Designing a minibinder against Algoriphagus 6-phosphogluconolactonase

The target was 6-phosphogluconolactonase from Algoriphagus.

Target sequence: MKIHSFASADAVAHEAALYIAQAARKAIFDHGRFTFAISGGRTPWEMLKFLSKEKLAWEKIFIFQVDERIAPDGHPDRNLTQFFKTMEGSGLMTRVNVFPMPVTQENLEEACMEYSETIAQVKGEAPFDLIHLGMGADGHTASLVPNDPICEVKDKDIAITTNLYQGRLRMSVTYPFIAKAKEIMWVITGDEKREMYHRFLDGDETIPAGKISKDNAVVFTDL

Starting binder: MRIELLASFTKKNDPNTRVFIYRVTDDDGDIAYLAVYKIREEDGEFFYFYYRFYPILLPRLLKRQ

This is the structural model for those sequences.
């Protein structure tokens, strides 16, 4: 697993954005589209802002969410709210194809199945190109939260958490979905994550992030 | 450029959110679909966002009104 270490979260965000841009160019050259899933967080939003400045065939880029808080549209807890605030003024929202997780639907199990089907239809026979993951200080990734039954889901690509995490249920990609991606890009920043980052590097499978294969992964970190 | 409003509705489970669905045809005849969200916040101000959506989503967005 290749590790890219930088002196600051800002440098991590910038270099991770350049990596995504190059992955996009390669995927578009290879099979005509780039399928990308993004997690939320302070560093990921800065990364997205850097990415928005790259010259890309944006109409061939398809952005999905890794996870989303179940909350009303526009609520500051929503990853989608922060995504659109970050992209404000870029001119890209009429070009790039965005796929919000449908967390405001009445039937959330149907919403998960619909999101799965949309992903399959968009990617076609090609693999899902790139999943961006972060890691919490508790070892969670996506909304694969320690001790939540979502971590045991084997038969669905998209699922809902059973327990509240920081006050909300969440829709999330699952281990089966992550395992099928062509590449995983980890962005892990902040001193508070240092202990958990070492456990992650050691392949500690008692934390959710530790159960994900490192064979097709790259890490961007300030640790 | 031609901009056509296909639908507008208040979200069933969120009376503070109004959605507008547009089809935009440029001068070359290329078509894009836009979803525009107008959301009333607690302070009475509005938050707006919009995004281009892939045509596969059109029936699903219209079904949710």
């Amino acid at each position: 697993m290749k590790i890219h270490s930088f002196a600051s979260a800002d440098a991590v965000a910038h270099e991770a954005a350049l990596y995504i841009a190059q992955a996009a160019r390669k995927a578009i050259f290879d099979h005509g589209r780039f399928t990308f899933a993004i997690s939320g967080g302070r560093t990921p939003w800065e990364m997205l802002k850097f990415l928005s400045k790259e010259k890309l065939a944006w109409e061939k880029i398809f952005i999905f969410q890794v996870d989303e808080r179940i909350a009303p549209d526009g609520h500051p807890d929503r990853n989608l709210t922060q995504f659109f605030k970050t992209m404000e003024g870029s001119g890209l929202m009429t070009r790039v194809n965005v796929f919000p997780m449908p967390v405001t639907q009445e039937n959330l199990e149907e919403a998960c199945m619909e999101y799965s089907e949309t992903i399959a239809q968009v990617k076609g026979e090609a693999p899902f190109d790139l999943i961006h993951l972060g890691m919490g200080a508790d070892g969670h990734t996506a909304s694969l939260v320690p001790n939540d039954p979502i971590c045991e889901v084997k038969d669905k690509d998209i699922a809902i958490t059973t327990n509240l995490y920081q006050g909300r249920l969440r829709m999330s990609v699952t281990y089966p979905f992550i395992a099928k991606a062509k590449e995983i890009m980890w962005v892990i920043t902040g001193d508070e994550k240092r202990e958990m980052y070492h456990r992650f590097l050691d392949g500690d499978e008692t934390i959710p992030a530790g159960k994900i294969s490192k064979d097709n992964a790259v890490v961007f970190t300030d640790l | 450029m031609r901009i056509e409003l296909l639908a507008s509705f208040t979200k069933k489970n969120d009376p503070n959110t109004r959605v507008f669905i547009y089809r935009v045809t440029d001068d070359d005849g290329d078509i894009a679909y836009l979803a525009v969200y107008k959301i009333r916040e607690e302070d009475g101000e509005f938050f707006y966002f919009y995004y281009r959506f892939y045509p596969i989503l059109l029936p699903r967005l219209l079904k949710r009104q």

All structures and binding outcomes here were computed, not measured.

1. Swapping binder Asp14 to Phe and Arg52 to Phe sharply decreased predicted affinity relative to the starting design, which served as the template until a mutant outranked it. Loop residue Asp14 had only grazed target Pro72 and Asp73. Arg52, on strand 4, had paired its backbone with target Met93 and Val98, lain against Thr94 and Arg95, and hydrogen-bonded to Asn97. The mutant had no reliable pose.

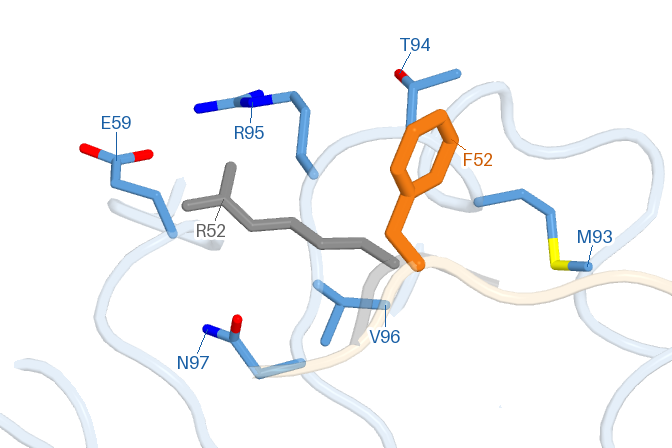
Arg52 to Phe beside target Met93 through Asn97, with the old side chain gray, the new one orange and target residues blue. Here and below, any dashes link polar atoms that lie close in one sampled model; the discussion ignores those that don't recur across predictions.

2. With Phe47 to Asn and Arg52 to Val, both on strand 4, the binder ranked far worse and could not be placed with confidence. Phe47 had covered target Gly74, Thr81 and Lys85. A small polar Asn probably could not replace that ring, and Val lacks the reach and polar tip of Arg.

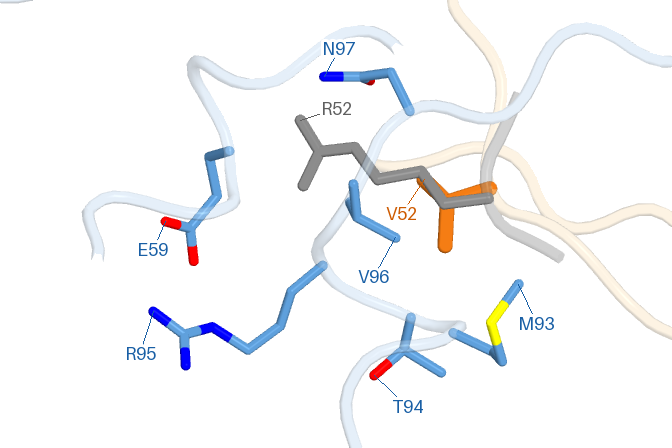
Arg52 to Val, overlaid on the template's pose, near target Thr94, Arg95 and Asn97.

3. Phe49 to Tyr with Arg52 to Ala also gave a large decrease in predicted affinity, leaving the binding mode uncertain. Phe49, on strand 4, had rested against target Phe84. Tyr preserves the ring whereas Ala removes most of the Arg side chain, making position 52 the likelier cause.

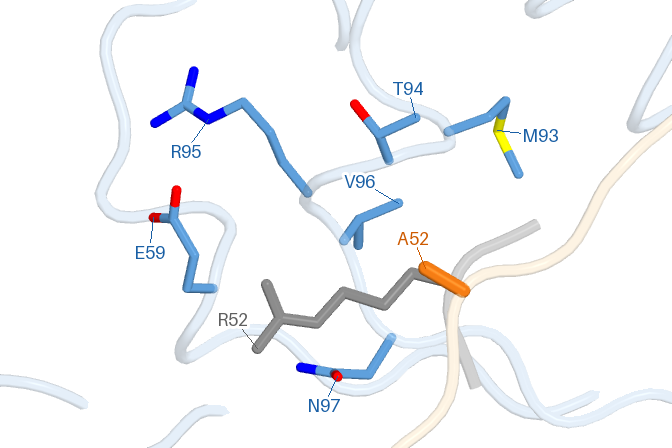
Arg52 to Ala, set on the template's pose, with target Met93 through Asn97.

4. The mutant carrying Leu34 to Phe and Arg52 to Glu ranked far worse. Leu34, on strand 3, had shared target Thr94 with Arg52. Phe added bulk and Glu reversed a charge near target Glu59, but no dependable structure showed which mattered.

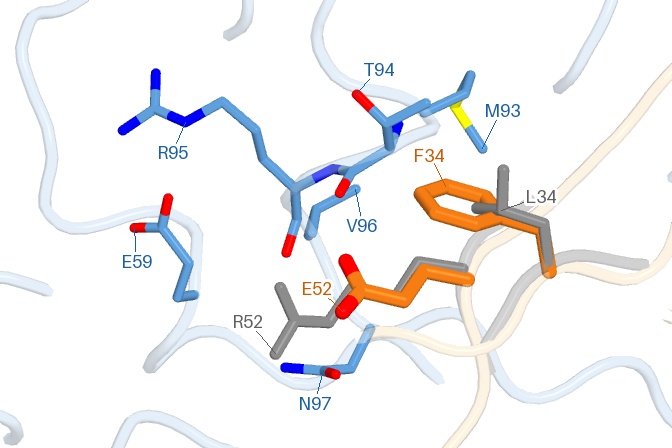
Leu34 to Phe and Arg52 to Glu, overlaid on the template's pose, near target Glu59, Thr94 and Asn97.

5. Predicted affinity decreased with Lys11 to Leu and Ile39 to Tyr. Loop residue Lys11 had formed a salt bridge with target Asp73 and a hydrogen bond to Thr104, neither of which a Leu side chain can supply. On strand 3, Tyr39 kept the packing of Ile against target Asp73 and added Gly74. Binder Arg52 and Arg64 also gained hydrogen bonds, but the loss of Lys may have outweighed these additions.

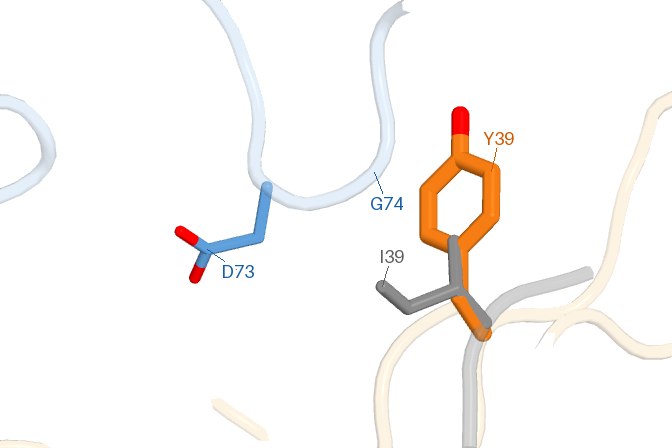
Ile39 to Tyr beside target Asp73 and Gly74.

6. Tyr37 to His and Arg52 to Leu together ranked far worse, with no trustworthy pose. Tyr37, on strand 3, had leaned on target Asp73. Leu offers nonpolar bulk without the charge or hydrogen-bonding groups of Arg, which may have been the problem, though the smaller ring at 37 could have contributed.

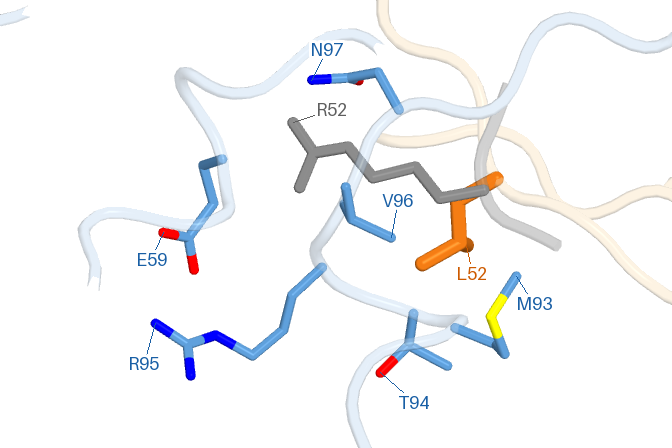
Arg52 to Leu, placed on the template's pose, with target Met93 through Asn97.

7. Asp14 to Glu with Leu34 to Ile increased predicted affinity, and this mutant became the template. Longer by one methylene, Glu14 settled against target Pro72, Asp73 and Thr104 and hydrogen-bonded to the Asp73 backbone, despite the nearby like charge. Binder Lys12 gained a salt bridge with target Glu106, while Ile34 simply retained the contact with target Thr94. A better-engaged loop was therefore the likelier source of the gain.

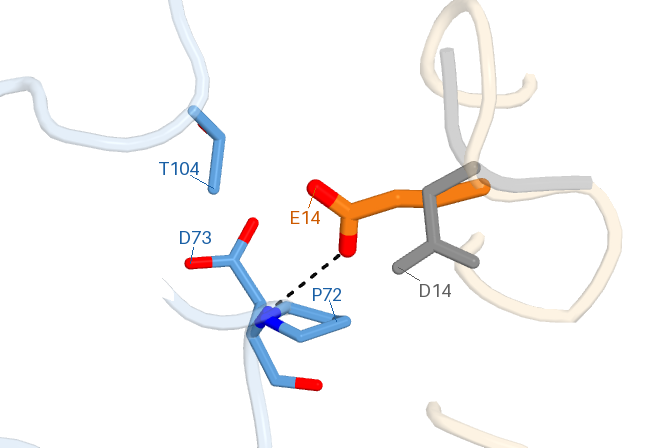
Asp14 to Glu against target Pro72, Asp73 and Thr104.

8. Swapping Phe47 to Tyr and Phe49 to Arg made the binder rank far worse than the new template. The original rings had met the target helix bearing Thr81, Phe84 and Lys85. A charge beside target Phe84 or an extra hydroxyl at binder position 47 may have spoiled this packing, but the mutant's placement was too uncertain to tell.

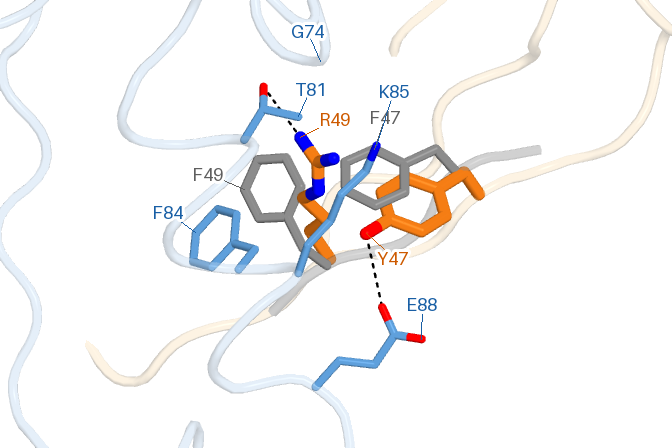
Phe47 to Tyr and Phe49 to Arg near target Thr81, Phe84 and Lys85.

9. A steep decrease in predicted affinity followed Arg52 to Val and Tyr54 to Met. Tyr54, in the loop after strand 4, had occupied a hydrophobic patch formed by target Phe62, Phe99 and Val122. No convincing complex emerged, as with Val52 in mutant 2, so the loss of the ring could not be judged separately.

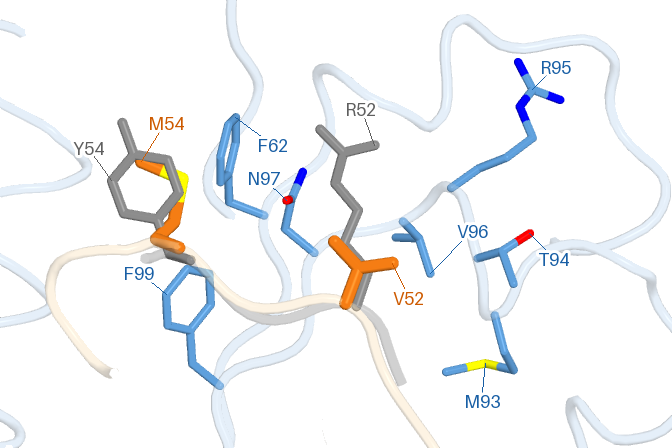
Arg52 to Val and Tyr54 to Met with target Phe62, Asn97 and Phe99.

10. Phe49 to Tyr with Tyr54 to His ranked better, and both swaps entered the template. Tyr49 still lay against target Phe84, while His54 kept target Phe99 but gave up Phe62 and Val122. These contacts did not explain the gain. The acceptance of Tyr49 did, however, point further toward Ala52 as the trouble in mutant 3.

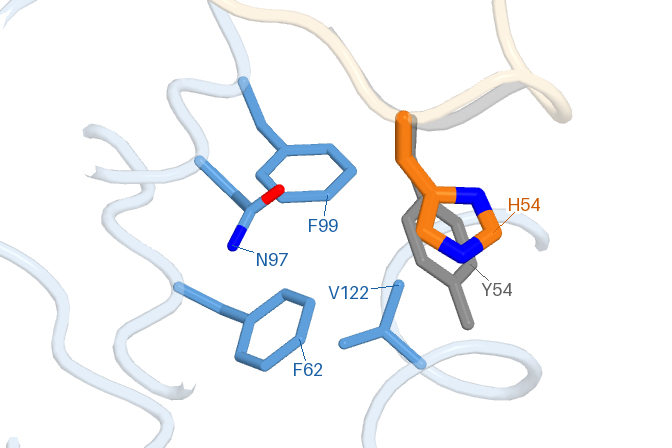
Tyr54 to His among target Phe62, Phe99 and Val122.

11. Ile39 to Lys and Leu57 to Val decreased predicted affinity. Lys39 traded packing against target Asp73 for a hydrogen bond to its backbone, and Val57, on helix 1, kept target Phe99 and added Thr118. Meanwhile, binder Glu14 lost its hold on Asp73 and Lys12 lost its salt bridge. Lys39 may have competed with that loop for the same site.

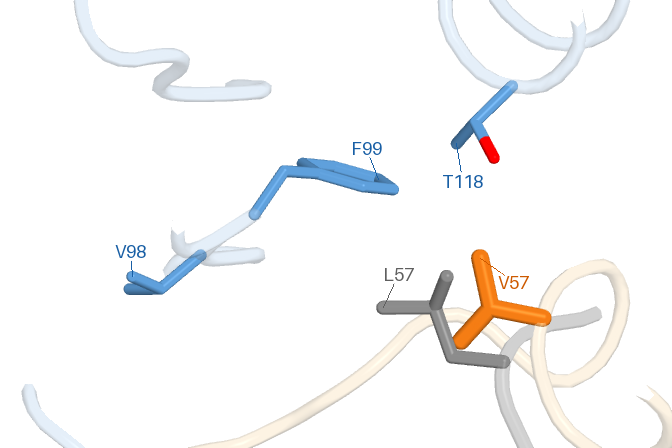
Leu57 to Val beside target Val98, Phe99 and Thr118.

12. The pairing of Tyr50 to Val with Arg52 to Thr ranked far worse and yielded no credible pose. Both strand 4 residues had contacted target Met93 and Thr94. Val and Thr generally suit strands, so lost side-chain contacts seemed a likelier explanation than poor strand preference.

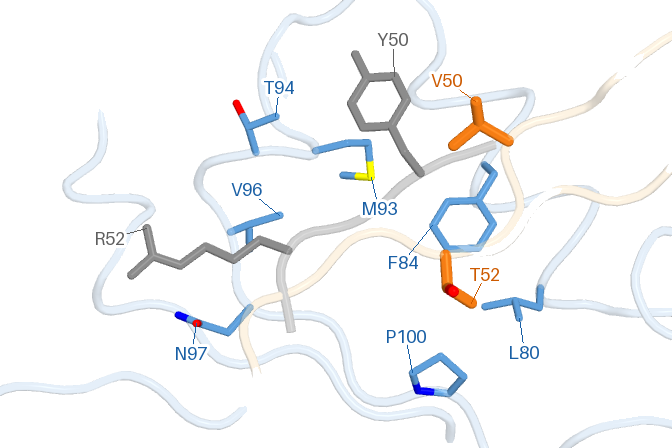
Tyr50 to Val and Arg52 to Thr, overlaid on the template's pose, near target Met93, Thr94 and Asn97.

13. Predicted affinity was essentially unchanged by Ile39 to Val and Tyr50 to Ala, and the template was kept. Val39 still reached target Asp73, but Ala50 only brushed Met93 and Thr94. The Tyr50 ring thus appeared dispensable, although new contacts elsewhere, such as binder His54 with target Phe62, may have compensated.

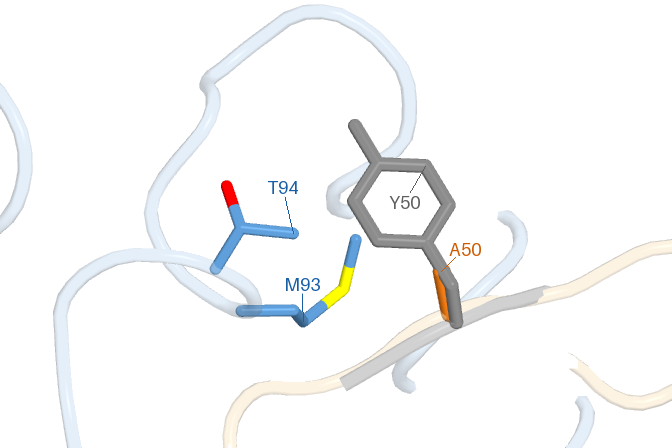
Tyr50 to Ala next to target Met93 and Thr94.

14. Glu14 to Asn with Arg60 to Leu ranked about level with the template and was not carried forward. Asn14 lost the hydrogen bond to target Asp73. On helix 1, Leu60 stayed against target Glu114 but gave up the salt bridge to Glu117 and hydrogen bonds to Glu114 and Thr118. Those polar links were perhaps worth little, or were offset by fresh packing, including binder Tyr49 against target Leu80.

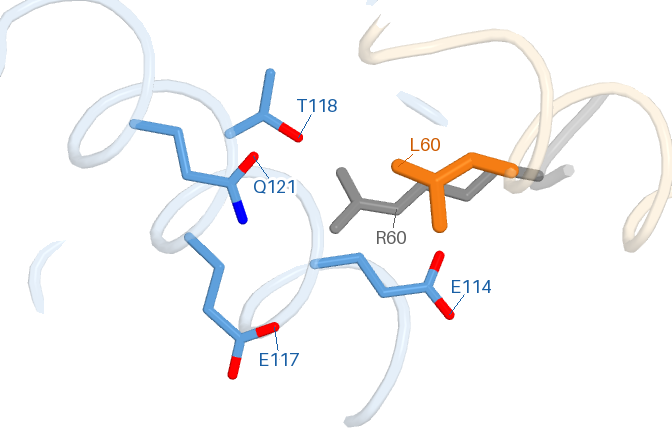
Arg60 to Leu facing target Glu114, Glu117 and Thr118.

15. Ala32 to Phe and Ile56 to Val increased predicted affinity, giving the next template. On strand 3, Phe32 skimmed target Thr94, where Ala had made no lasting contact. On helix 1, Val56 met target Gln121 as Ile had. Some packing elsewhere disappeared, so the contacts offered no clear reason for the increase.

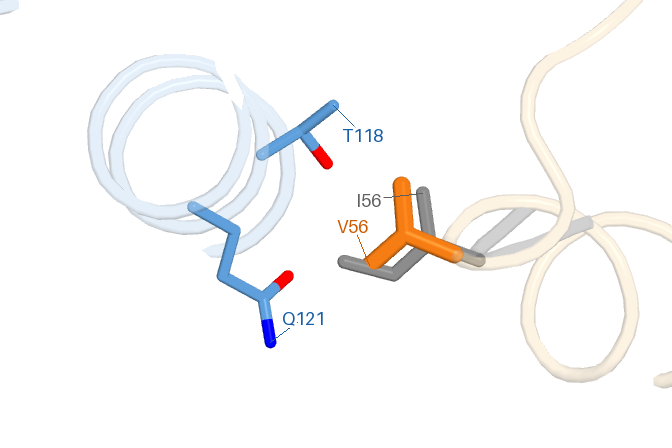
Ile56 to Val near target Thr118 and Gln121.

16. The binder ranked worse with Tyr49 to Met and Arg52 to Ala. Met49 touched target Leu80 as well as Phe84. Ala52 preserved the backbone pairing with target Met93 and Val98 and the contact with Thr94, but lost Glu59, Arg95 and the hydrogen bond to Asn97. The pairing could therefore survive without Arg, whose side chain probably added support of its own.

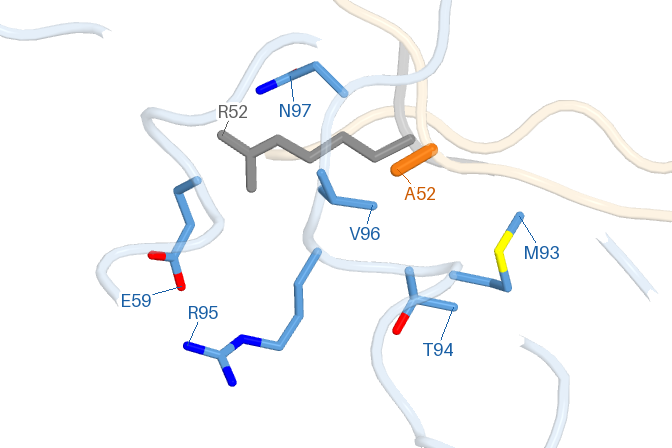
Arg52 to Ala with target Glu59 and Met93 through Asn97.

17. Arg52 to Trp with Arg64 to Ser greatly decreased predicted affinity, and no pose could be trusted. Arg64, on helix 1, had formed a salt bridge with target Glu114 that Ser cannot make. Rigid Trp may also have fitted poorly where flexible Arg52 had lain along the target loop.

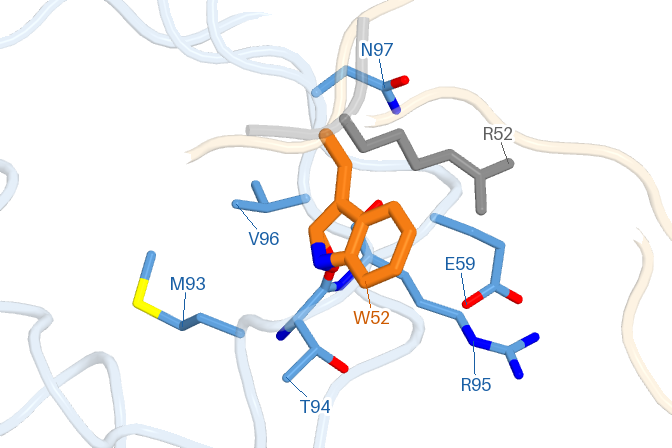
Arg52 to Trp beside target Glu59, Thr94, Arg95 and Asn97.

18. Glu41 to Met and Arg60 to His ranked better, and both were kept. On strand 3, Met41 packed against target Gly74, which Glu had scarcely reached. His60 stayed on target Glu114 without the polar links of Arg to Glu117, Thr118 and Gln121. Binder Thr17 gained a hydrogen bond to target Asp73, and Glu14 regained its packing there. Replacing a negative charge near Asp73 with a nonpolar chain plausibly helped, though neither swap was tested alone.

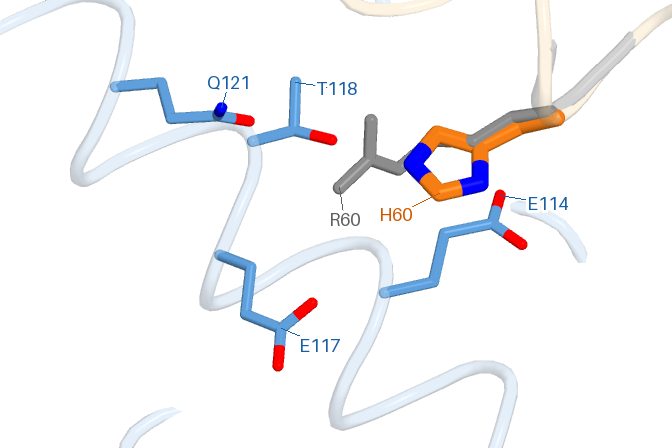
Arg60 to His facing target Glu114, Glu117, Thr118 and Gln121.

Mutant 18 was the best design overall, ranking far better than the start with a confidently predicted interface. It carried Asp14 to Glu, Ala32 to Phe, Leu34 to Ile, Glu41 to Met, Phe49 to Tyr, Tyr54 to His, Ile56 to Val and Arg60 to His.

Final binder: MRIELLASFTKKNEPNTRVFIYRVTDDDGDIFYIAVYKIRMEDGEFFYYYYRFHPVLLPHLLKRQ

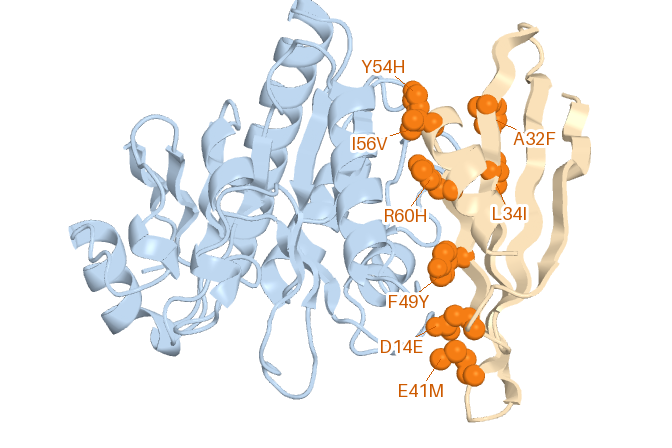
The final complex, with the target pale blue, the binder pale orange and side chains that differ from the start as orange spheres.

The predictions favored a binder anchored by strand 4, with Arg52 pairing its backbone with target Met93 and Val98 and hydrogen-bonding to Asn97. Every mutant lacking this Arg ranked worse, usually far worse, although each carried a second swap. Aromatic rings completed the core: Phe47 against target Thr81 and Lys85, Tyr or Phe at 49 against Phe84, and the never-varied Tyr51 against Phe84, Val98 and Pro100.

Around target Asp73 and Gly74, the favored binder combined Lys11, Glu14, an aliphatic residue at 39 and Met41. Elsewhere, His54 and Leu57 covered target Phe99, Ile34 met Thr94, Val56 met Gln121, and Arg64 supplied a positive charge for Glu114. Binder positions 50 and 60 tolerated smaller side chains. Besides replacing Arg52, the changes the predictions discouraged, each seen only within a pair, included removing the charge at 11, putting Lys or Tyr at 39, and making position 47 more polar or position 49 charged.